Sequence variants of a minibinder against an Rrf2 family regulator

The starting design is a 94-residue minibinder of helices, strands and connecting loops, and it has no reliably predicted way of sitting on its target, an Rrf2 family transcriptional regulator from Chloroflexota. All structures and binding outcomes described here come from computation, not from experiment.

Target sequence: MKRAQKSEYGLLALLELAREYGHGPLQSAAIARRRDIPAQYLQQILLSLRQAGLVASERGPRGGHELARPPEAITLLEAVEALEGSTATMECTMPGLQPGCSQSGHCVLIDVWRRVDEATQNVLRSITLADLARQESERAAAPMYYI

Starting binder sequence: MDKKAKKEARKIFKKYYKKFKKEKLTEKEFDESTDKYMEELEKLQKKYGEKSPEIIPYWIDEDGELVKLDEAEPPYLVEEDGKYVWKSEKELEQ

Here is the predicted structure of the unmutated complex.
Amino acid sequence: MKRAQKSEYGLLALLELAREYGHGPLQSAAIARRRDIPAQYLQQILLSLRQAGLVASERGPRGGHELARPPEAITLLEAVEALEGSTATMECTMPGLQPGCSQSGHCVLIDVWRRVDEATQNVLRSITLADLARQESERAAAPMYYI
Amino acid sequence: MDKKAKKEARKIFKKYYKKFKKEKLTEKEFDESTDKYMEELEKLQKKYGEKSPEIIPYWIDEDGELVKLDEAEPPYLVEEDGKYVWKSEKELEQ
């Protein structure tokens, strides 16, 4: 049995929704089955994504879940922030570097962590859910020479 | 988590754990129950606001205890005879 962090399952769910964007909402059972996401975890991930404004849900016979905006308009940065709250790899809350720590604004390591955070955010901001879905589709289209 | 919020969350988790554990649900029935579950959790969050920090990282285990998702294995959705039921990792190994 495999376990993944909330972020990994959440990104897999978002990728499935991106793949099917424009073809009607997806039911949670379908998302869970297609991406091998534990069902109760997915239910709570979807709630997080709804609260962040990345997923819209509808009731009724045509109900389900879908991206709230086109996948071209959703960056990987937004997705990660919705799932984890922050993309900062360094937090001023790390032991010895939290707000009000003894280094009080003259910590030489803070500049290093800022540069790491900026590089991370720049990468994540440059990638959309549409980019990821397209790349995944291209990999899945590698020659499978039967059927 | 506020003591009242925790108690209400436990009632919601227990209600839906029993439903998903005991009932074999079609895909549509599973999604309808999921919507109701998410609505009840969302209402709870709105009711307590900032004093009910994210209730999403919690669920109820087989013994009825409230646990964080990171500290326990969540149940898996298993298809049996065209219907869906939750099973724990232990139940899947049997």
């Amino acid at each position: 049995m495999k376990r993944a962090q909330k972020s990994e399952y959440g990104l897999l769910a978002l990728l499935e929704l991106a793949r099917e964007y424009g073809h009607g909402p997806l039911q949670s059972a379908a998302i869970a089955r297609r991406r091998d996401i534990p069902a109760q975890y997915l239910q709570q991930i979807l709630l997080s994504l709804r609260q962040a404004g990345l997923v819209a849900s509808e009731r009724g016979p045509r109900g389900g879940h879908e991206l709230a905006r086109p996948p071209e308009a959703i960056t990987l940065l937004e997705a990660v922030e919705a799932l984890e709250g922050s993309t900062a790899t360094m937090e001023c809350t790390m032991p010895g570097l939290q707000p009000g720590c003894s280094q009080s604004g003259h910590c030489v390591l803070i500049d290093v962590w800022r540069r790491v955070d900026e590089a991370t955010q720049n990468v994540l901001r440059s990638i959309t859910l549409a980019d990821l879905a397209r790349q995944e589709s291209e990999r899945a289209a590698a020659p499978m020479y039967y059927i | 988590m506020d003591k009242k919020a925790k108690k209400e969350a436990r009632k919601i988790f227990k209600k839906y754990y029993k439903k998903f554990k005991k009932e074999k649900l079609t895909e549509k029935e599973f999604d309808e129950s999921t919507d109701k579950y998410m609505e009840e959790l969302e209402k709870l969050q709105k009711k307590y606001g900032e004093k009910s920090p994210e209730i999403i990282p919690y669920w109820i285990d087989e013994d009825g205890e409230l646990v964080k998702l990171d500290e326990a294995e969540p149940p898996y959705l298993v298809e049996e005879d065209g219907k869906y039921v939750w099973k724990s990792e232990k139940e899947l190994e049997q």

Each design is made from the working design, the best one up to that point, and is compared with it. Mutations are always in the binder, and target residues are identified as such.

Design 1. With D31L+E73L, predicted affinity falls. Two acidic side chains, one in the binder's second helix and one in a loop, become hydrophobic leucines. Neither version of the binder can be placed on the target with confidence, so the loss cannot be traced to a contact or assigned to either mutation. The starting sequence remains the working design.

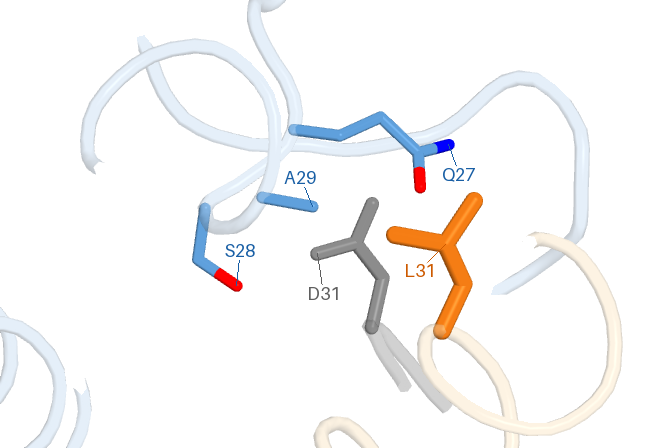
D31L is shown with the old side chain in gray, the new one in orange, and target residues Q27, S28 and A29 in blue. The close-ups each come from a single predicted structure, whose polar contacts are dashed; the description keeps to bonds found in a majority of the models.

Design 2. T34I makes the modelled interaction weaker and is set aside. Isoleucine keeps the branched shape of threonine at this second-helix position but lacks its hydroxyl. A polar group may be useful here, although the binder's placement is too uncertain to identify a partner.

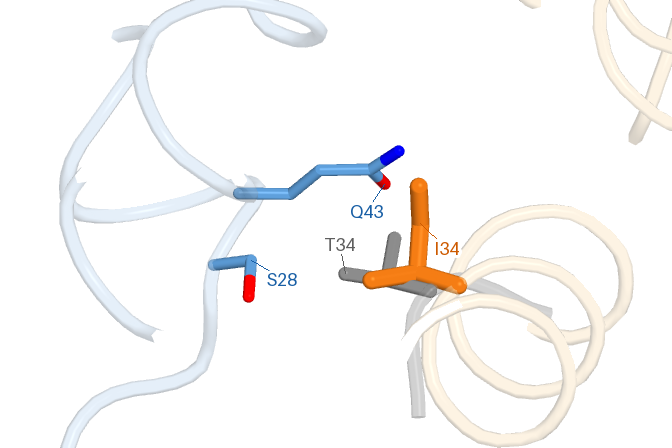
T34I is shown with target residues S28 and Q43.

Design 3. D31N leaves predicted affinity about the same. The binder now has a defined position, in which the neutral amide of N31 rests against target Q27 and hydrogen-bonds to the backbone of target A29. Plausible as these contacts are, they bring no clear advantage, and the working design keeps D31.

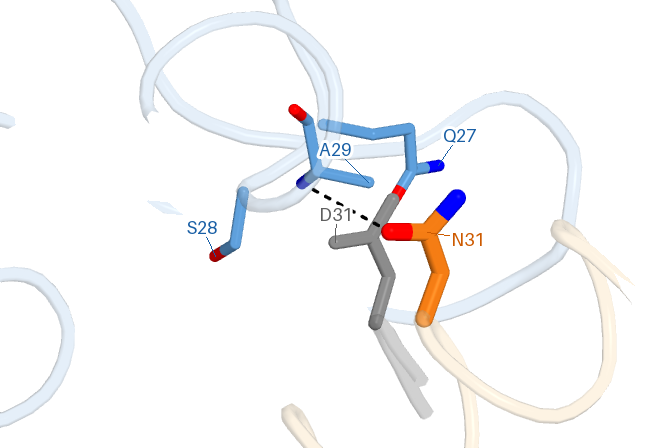
D31N is shown with target residues Q27, S28 and A29.

Design 4. The pair Y84D+W86V weakens the modelled interaction and is not kept. The binder's fourth strand exchanges two large aromatic side chains for a short acid and a small hydrophobic group. Lost packing surface is a reasonable guess at the cause, but there is no dependable arrangement of the complex in which to check it.

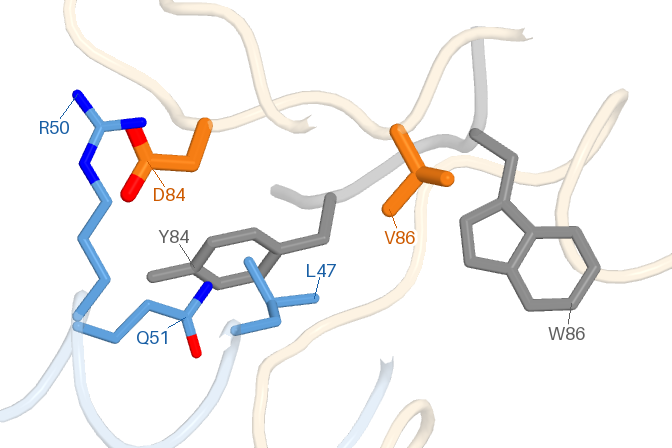
Y84D+W86V is shown with target residues L47, R50 and Q51, the old binder superimposed on the new pose.

Design 5. With P57N, predicted affinity rises sharply. Where the proline version had no settled position, this binder does, and N57 hydrogen-bonds from its loop to K6 in a target helix. Asparagine offers a side-chain oxygen to the lysine, and removing proline may also let the loop take a more suitable shape. This becomes the working design.

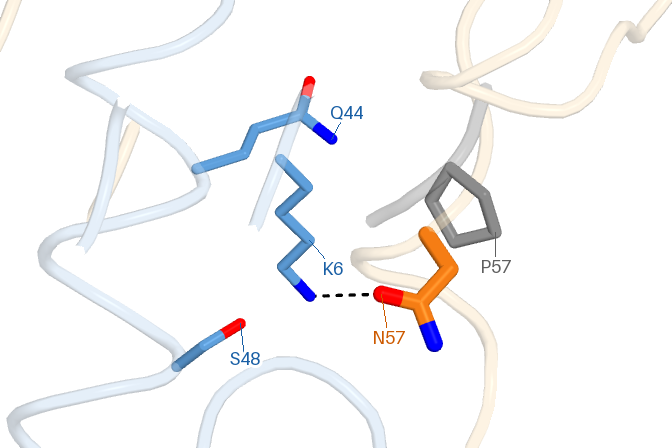
P57N is shown with target residues K6, Q44 and S48.

Design 6. P74D makes the modelled interaction much weaker. In the working design, this loop proline nestles against target P38 and Y41; with aspartate, the binder no longer docks in a definite way. A charged group is probably a poor substitute for ring-against-ring packing, and the loop may also need proline's stiffness. P74 stays.

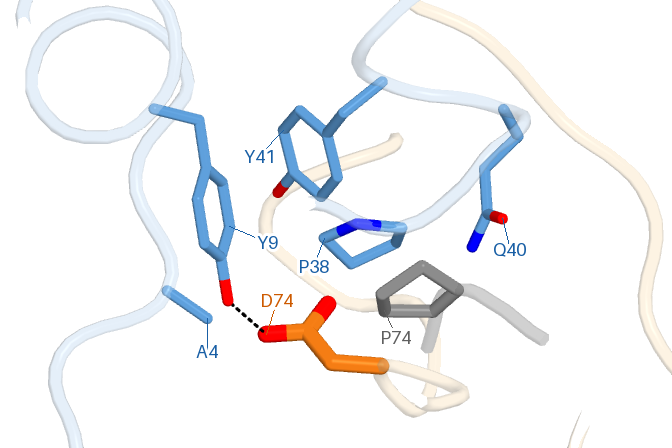
P74D is shown with target residues including P38, Q40 and Y41.

Design 7. Predicted affinity falls with F13K. The phenylalanine, in the binder's first helix, only grazes target Q44, whereas lysine forms a hydrogen bond to it. The added bond does not explain the decline. Perhaps the aromatic ring helps support the binder's own fold, and the working design retains it.

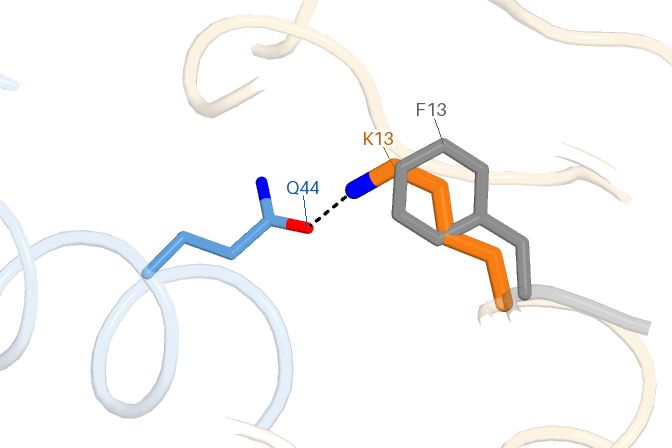
F13K is shown with target residue Q44.

Design 8. E42Q+L77Y brings a steep fall in predicted affinity. Beforehand, E42 in the second helix forms a salt bridge with target R50, while L77 in the third strand just reaches target A39. Afterward, the binder's position is uncertain. Neutralizing the salt bridge is a likely cause, but the bulkier tyrosine could contribute too. Neither mutation is carried forward.

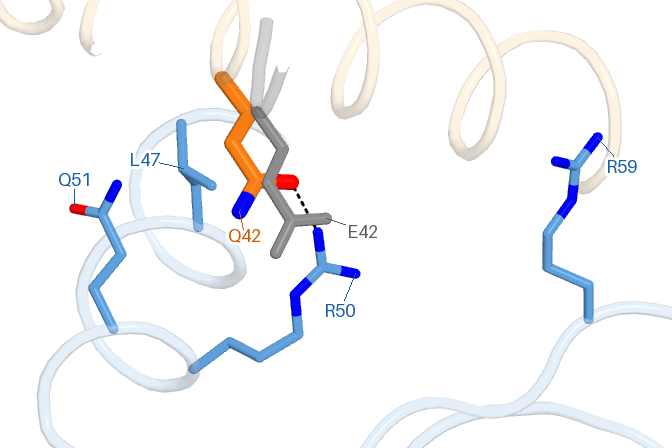
E42Q is shown with target residues L47, R50, Q51 and R59.

Design 9. The modelled interaction gets weaker with D70S. The loop aspartate brushes target A4, Q5, K6 and Y41, but serine makes no lasting contact, and a hydrogen bond between binder Q45 and target Q51 also disappears. A negative charge near the target's lysine may help align the binder even without a close pairing. D70 is kept.

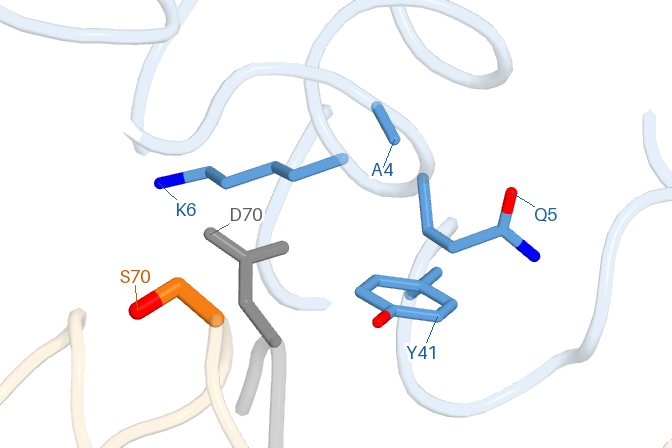
D70S is shown with target residues A4, Q5, K6 and Y41.

Design 10. M38Y+E42K greatly weakens the modelled interaction and is discarded. Within the second helix, M38 lies against target L46, L47 and H65, and E42 pairs with target R50; the variant cannot be placed reliably. A rigid tyrosine may not fit where flexible methionine does, and lysine would face a like charge. This design alone cannot separate those effects.

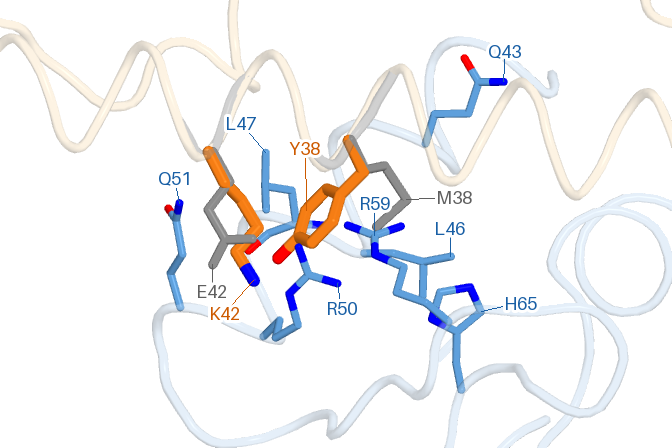
M38Y+E42K is shown with target residues including L46, L47, R50 and H65, the variant superimposed on the earlier design's pose.

Design 11. After E39Q, predicted affinity is essentially unchanged. Glutamate and glutamine at this second-helix position both make only glancing contact with target R59, which suggests that the charge contributes little in this arrangement. The working design keeps E39.

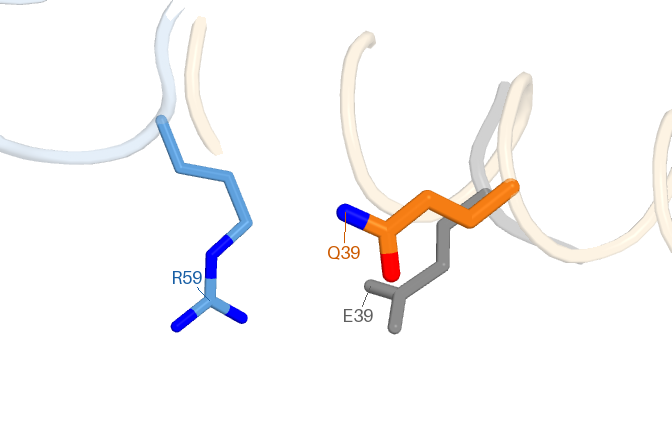
E39Q is shown with target residue R59.

Design 12. L69R lowers predicted affinity. The loop leucine sits against target Y41 and Q44 and makes a backbone hydrogen bond to that tyrosine. Arginine preserves only the packing with the tyrosine. The backbone hydrogen bond from binder I56 to target Q44 is lost as well, along with the bond from N57 to target K6. The long, charged side chain appears to disturb more than its own site, so L69 stays.

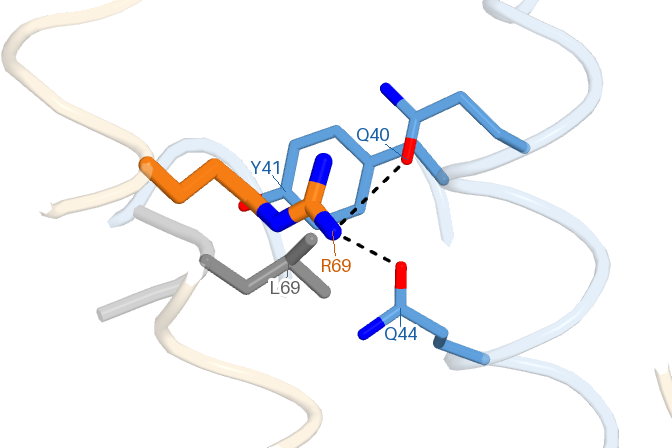
L69R is shown with target residues Q40, Y41 and Q44.

Design 13. With N57M, the modelled interaction gets weaker. Methionine lies against target K6 without the hydrogen bond that asparagine makes. Elsewhere, binder F20 gains contact with target Q43, while binder Q45 loses its hydrogen bond to target Q51. The comparison suggests that asparagine's polar group matters beyond simply replacing proline, and N57 is retained.

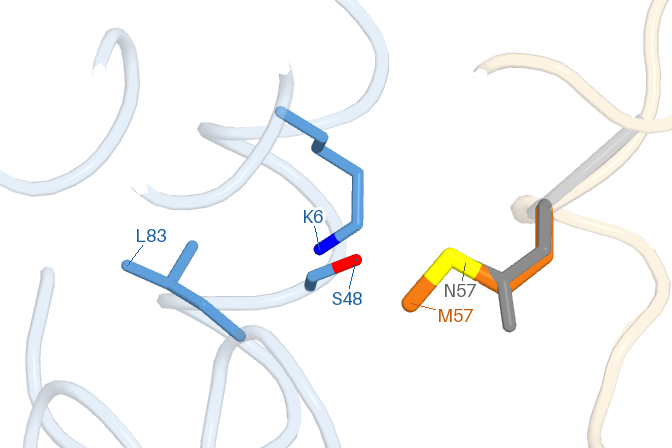
N57M is shown with target residues K6, S48 and L83.

Design 14. E42K on its own makes predicted affinity fall sharply. The salt bridge to target R50 loses its acidic partner, and the binder has no well-defined position. Charge reversal is therefore enough to cause a large loss without M38Y, whose separate effect remains unknown. Together with design 8, this points to a need for negative charge here, and E42 stays.

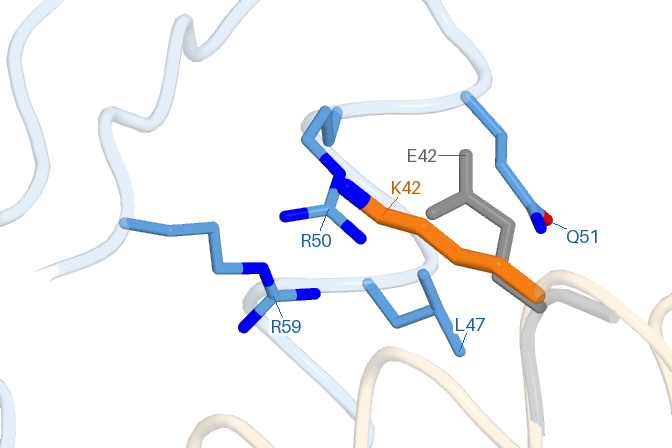
E42K is shown with target residues L47, R50, Q51 and R59, the variant superimposed on the earlier design's pose.

Design 15. F13L gives a weaker modelled interaction and is dropped. Leucine, like phenylalanine, scarcely meets target Q44, but the hydrogen bond from binder Q45 to target Q51 is lost. Since both lysine and leucine do worse here, hydrophobicity alone seems insufficient. The ring's size or shape may help position other parts of the binder.

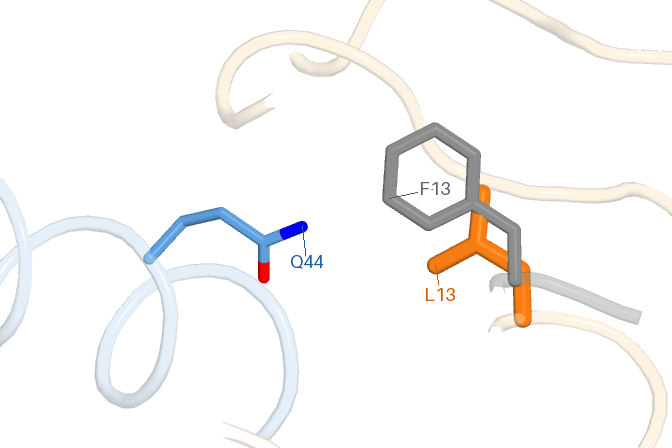
F13L is shown with target residue Q44.

Design 16. Predicted affinity rises with F30Y. The ring, in the second helix, still rests on target A29, and the tyrosine adds a hydrogen bond to target Q43. Other contacts shift too: binder Y76 and W86 gain packing with target I37 and Q43, respectively, and binder E79 replaces E27 in a salt bridge with target R33. Binder E27 also leaves target A29, and D31 loses a hydrogen bond to target S28. The benefit plausibly comes from adding a hydroxyl while preserving the ring, though the rearrangement may contribute. F30Y joins P57N in the working design.

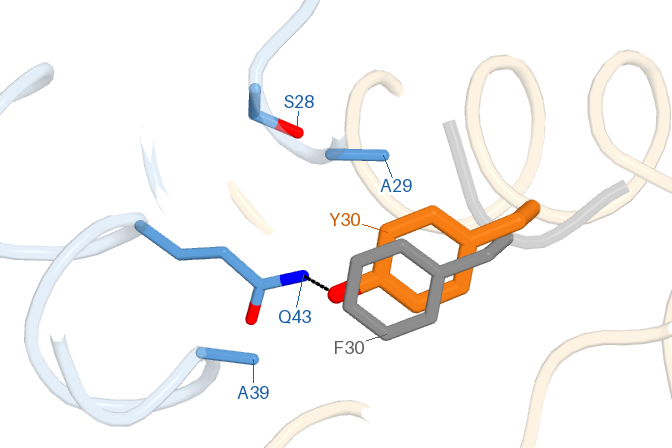
F30Y is shown with target residues S28, A29, A39 and Q43.

Design 17. D31E+V78Y makes the modelled interaction stronger. D31 touches and hydrogen-bonds to target Q27. The longer E31 lies against target Q27 and S28, hydrogen-bonding to the S28 side chain and the backbone of target S28 and A29. Position 78, in the third strand, has no persistent target contact before or after. Binder L69 gains packing with target Q44 and P75 gains a backbone-to-backbone hydrogen bond with target Q40, while the E79 salt bridge is lost. Glutamate may better reach the start of a target helix, where exposed backbone amides suit a carboxylate, but an indirect effect of Y78 cannot be excluded. Both mutations are carried forward.

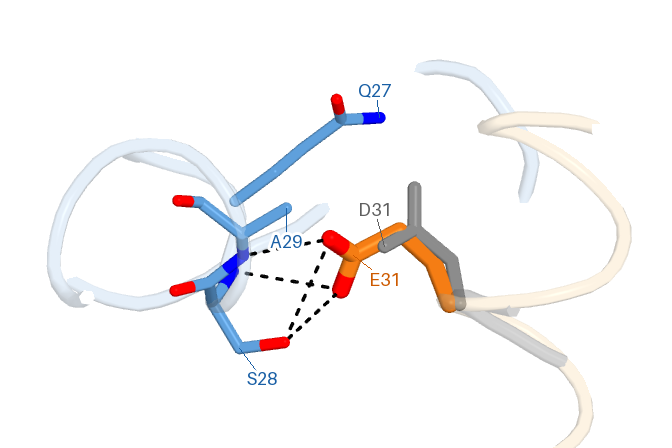
D31E is shown with target residues Q27, S28 and A29.

Design 18. When T34I is made in this working design, predicted affinity falls. T34 both touches and hydrogen-bonds to target Q43, whereas isoleucine holds no consistent contact. Also lost are binder E27's packing with target Q27, E31's hydrogen bond to the target S28 side chain, and P75's backbone bond with target Q40. The hydroxyl probably helps seat the helix, which would also fit design 2. T34 is retained.

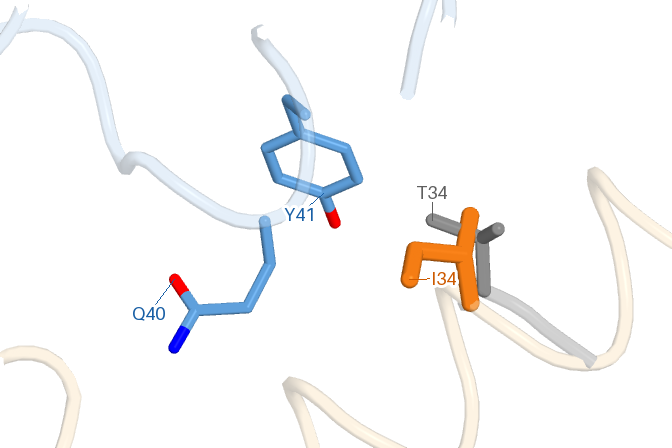
T34I is shown with target residues Q40 and Y41, the old binder superimposed on the new pose.

The best of the series is design 17, which carries F30Y+D31E+P57N+V78Y and has a much higher predicted affinity than the start. Its interface is modelled with confidence.

Final binder sequence: MDKKAKKEARKIFKKYYKKFKKEKLTEKEYEESTDKYMEELEKLQKKYGEKSPEIINYWIDEDGELVKLDEAEPPYLYEEDGKYVWKSEKELEQ

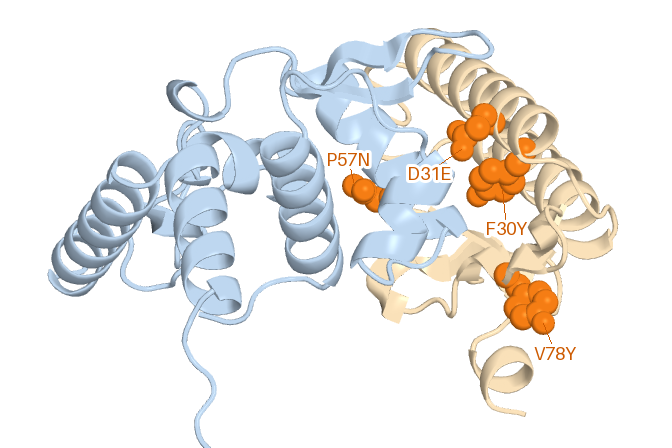
The whole final complex is shown with the target in pale blue, the binder in pale orange, and the side chains of F30Y+D31E+P57N+V78Y as orange spheres.

Against this target, the predictions favor a binder whose second helix matches a succession of polar, hydrophobic and charged sites. Hydroxyl-bearing Y30 and T34 meet target Q43, and E31, tested only alongside Y78, reaches target S28 and A29. Farther along, hydrophobic M38 covers target L46, L47 and H65, and acidic E42 pairs with target R50.

In the loops, the predictions favor a small polar amide at 57 for target K6, leucine at 69 against target Y41 and Q44, and proline at 74 against target P38 and Y41. The binder's aromatic Y76, Y84 and W86 extend the modelled interface, though none is tested alone. The changes to avoid are reversing or, probably, neutralizing the charge at 42, putting charges into the packing positions 69 and 74, and replacing the hydrogen-bonding groups at 34 and 57 with hydrophobic ones. The predictions also favor keeping F13 and D70, despite how little direct contact they make with the target.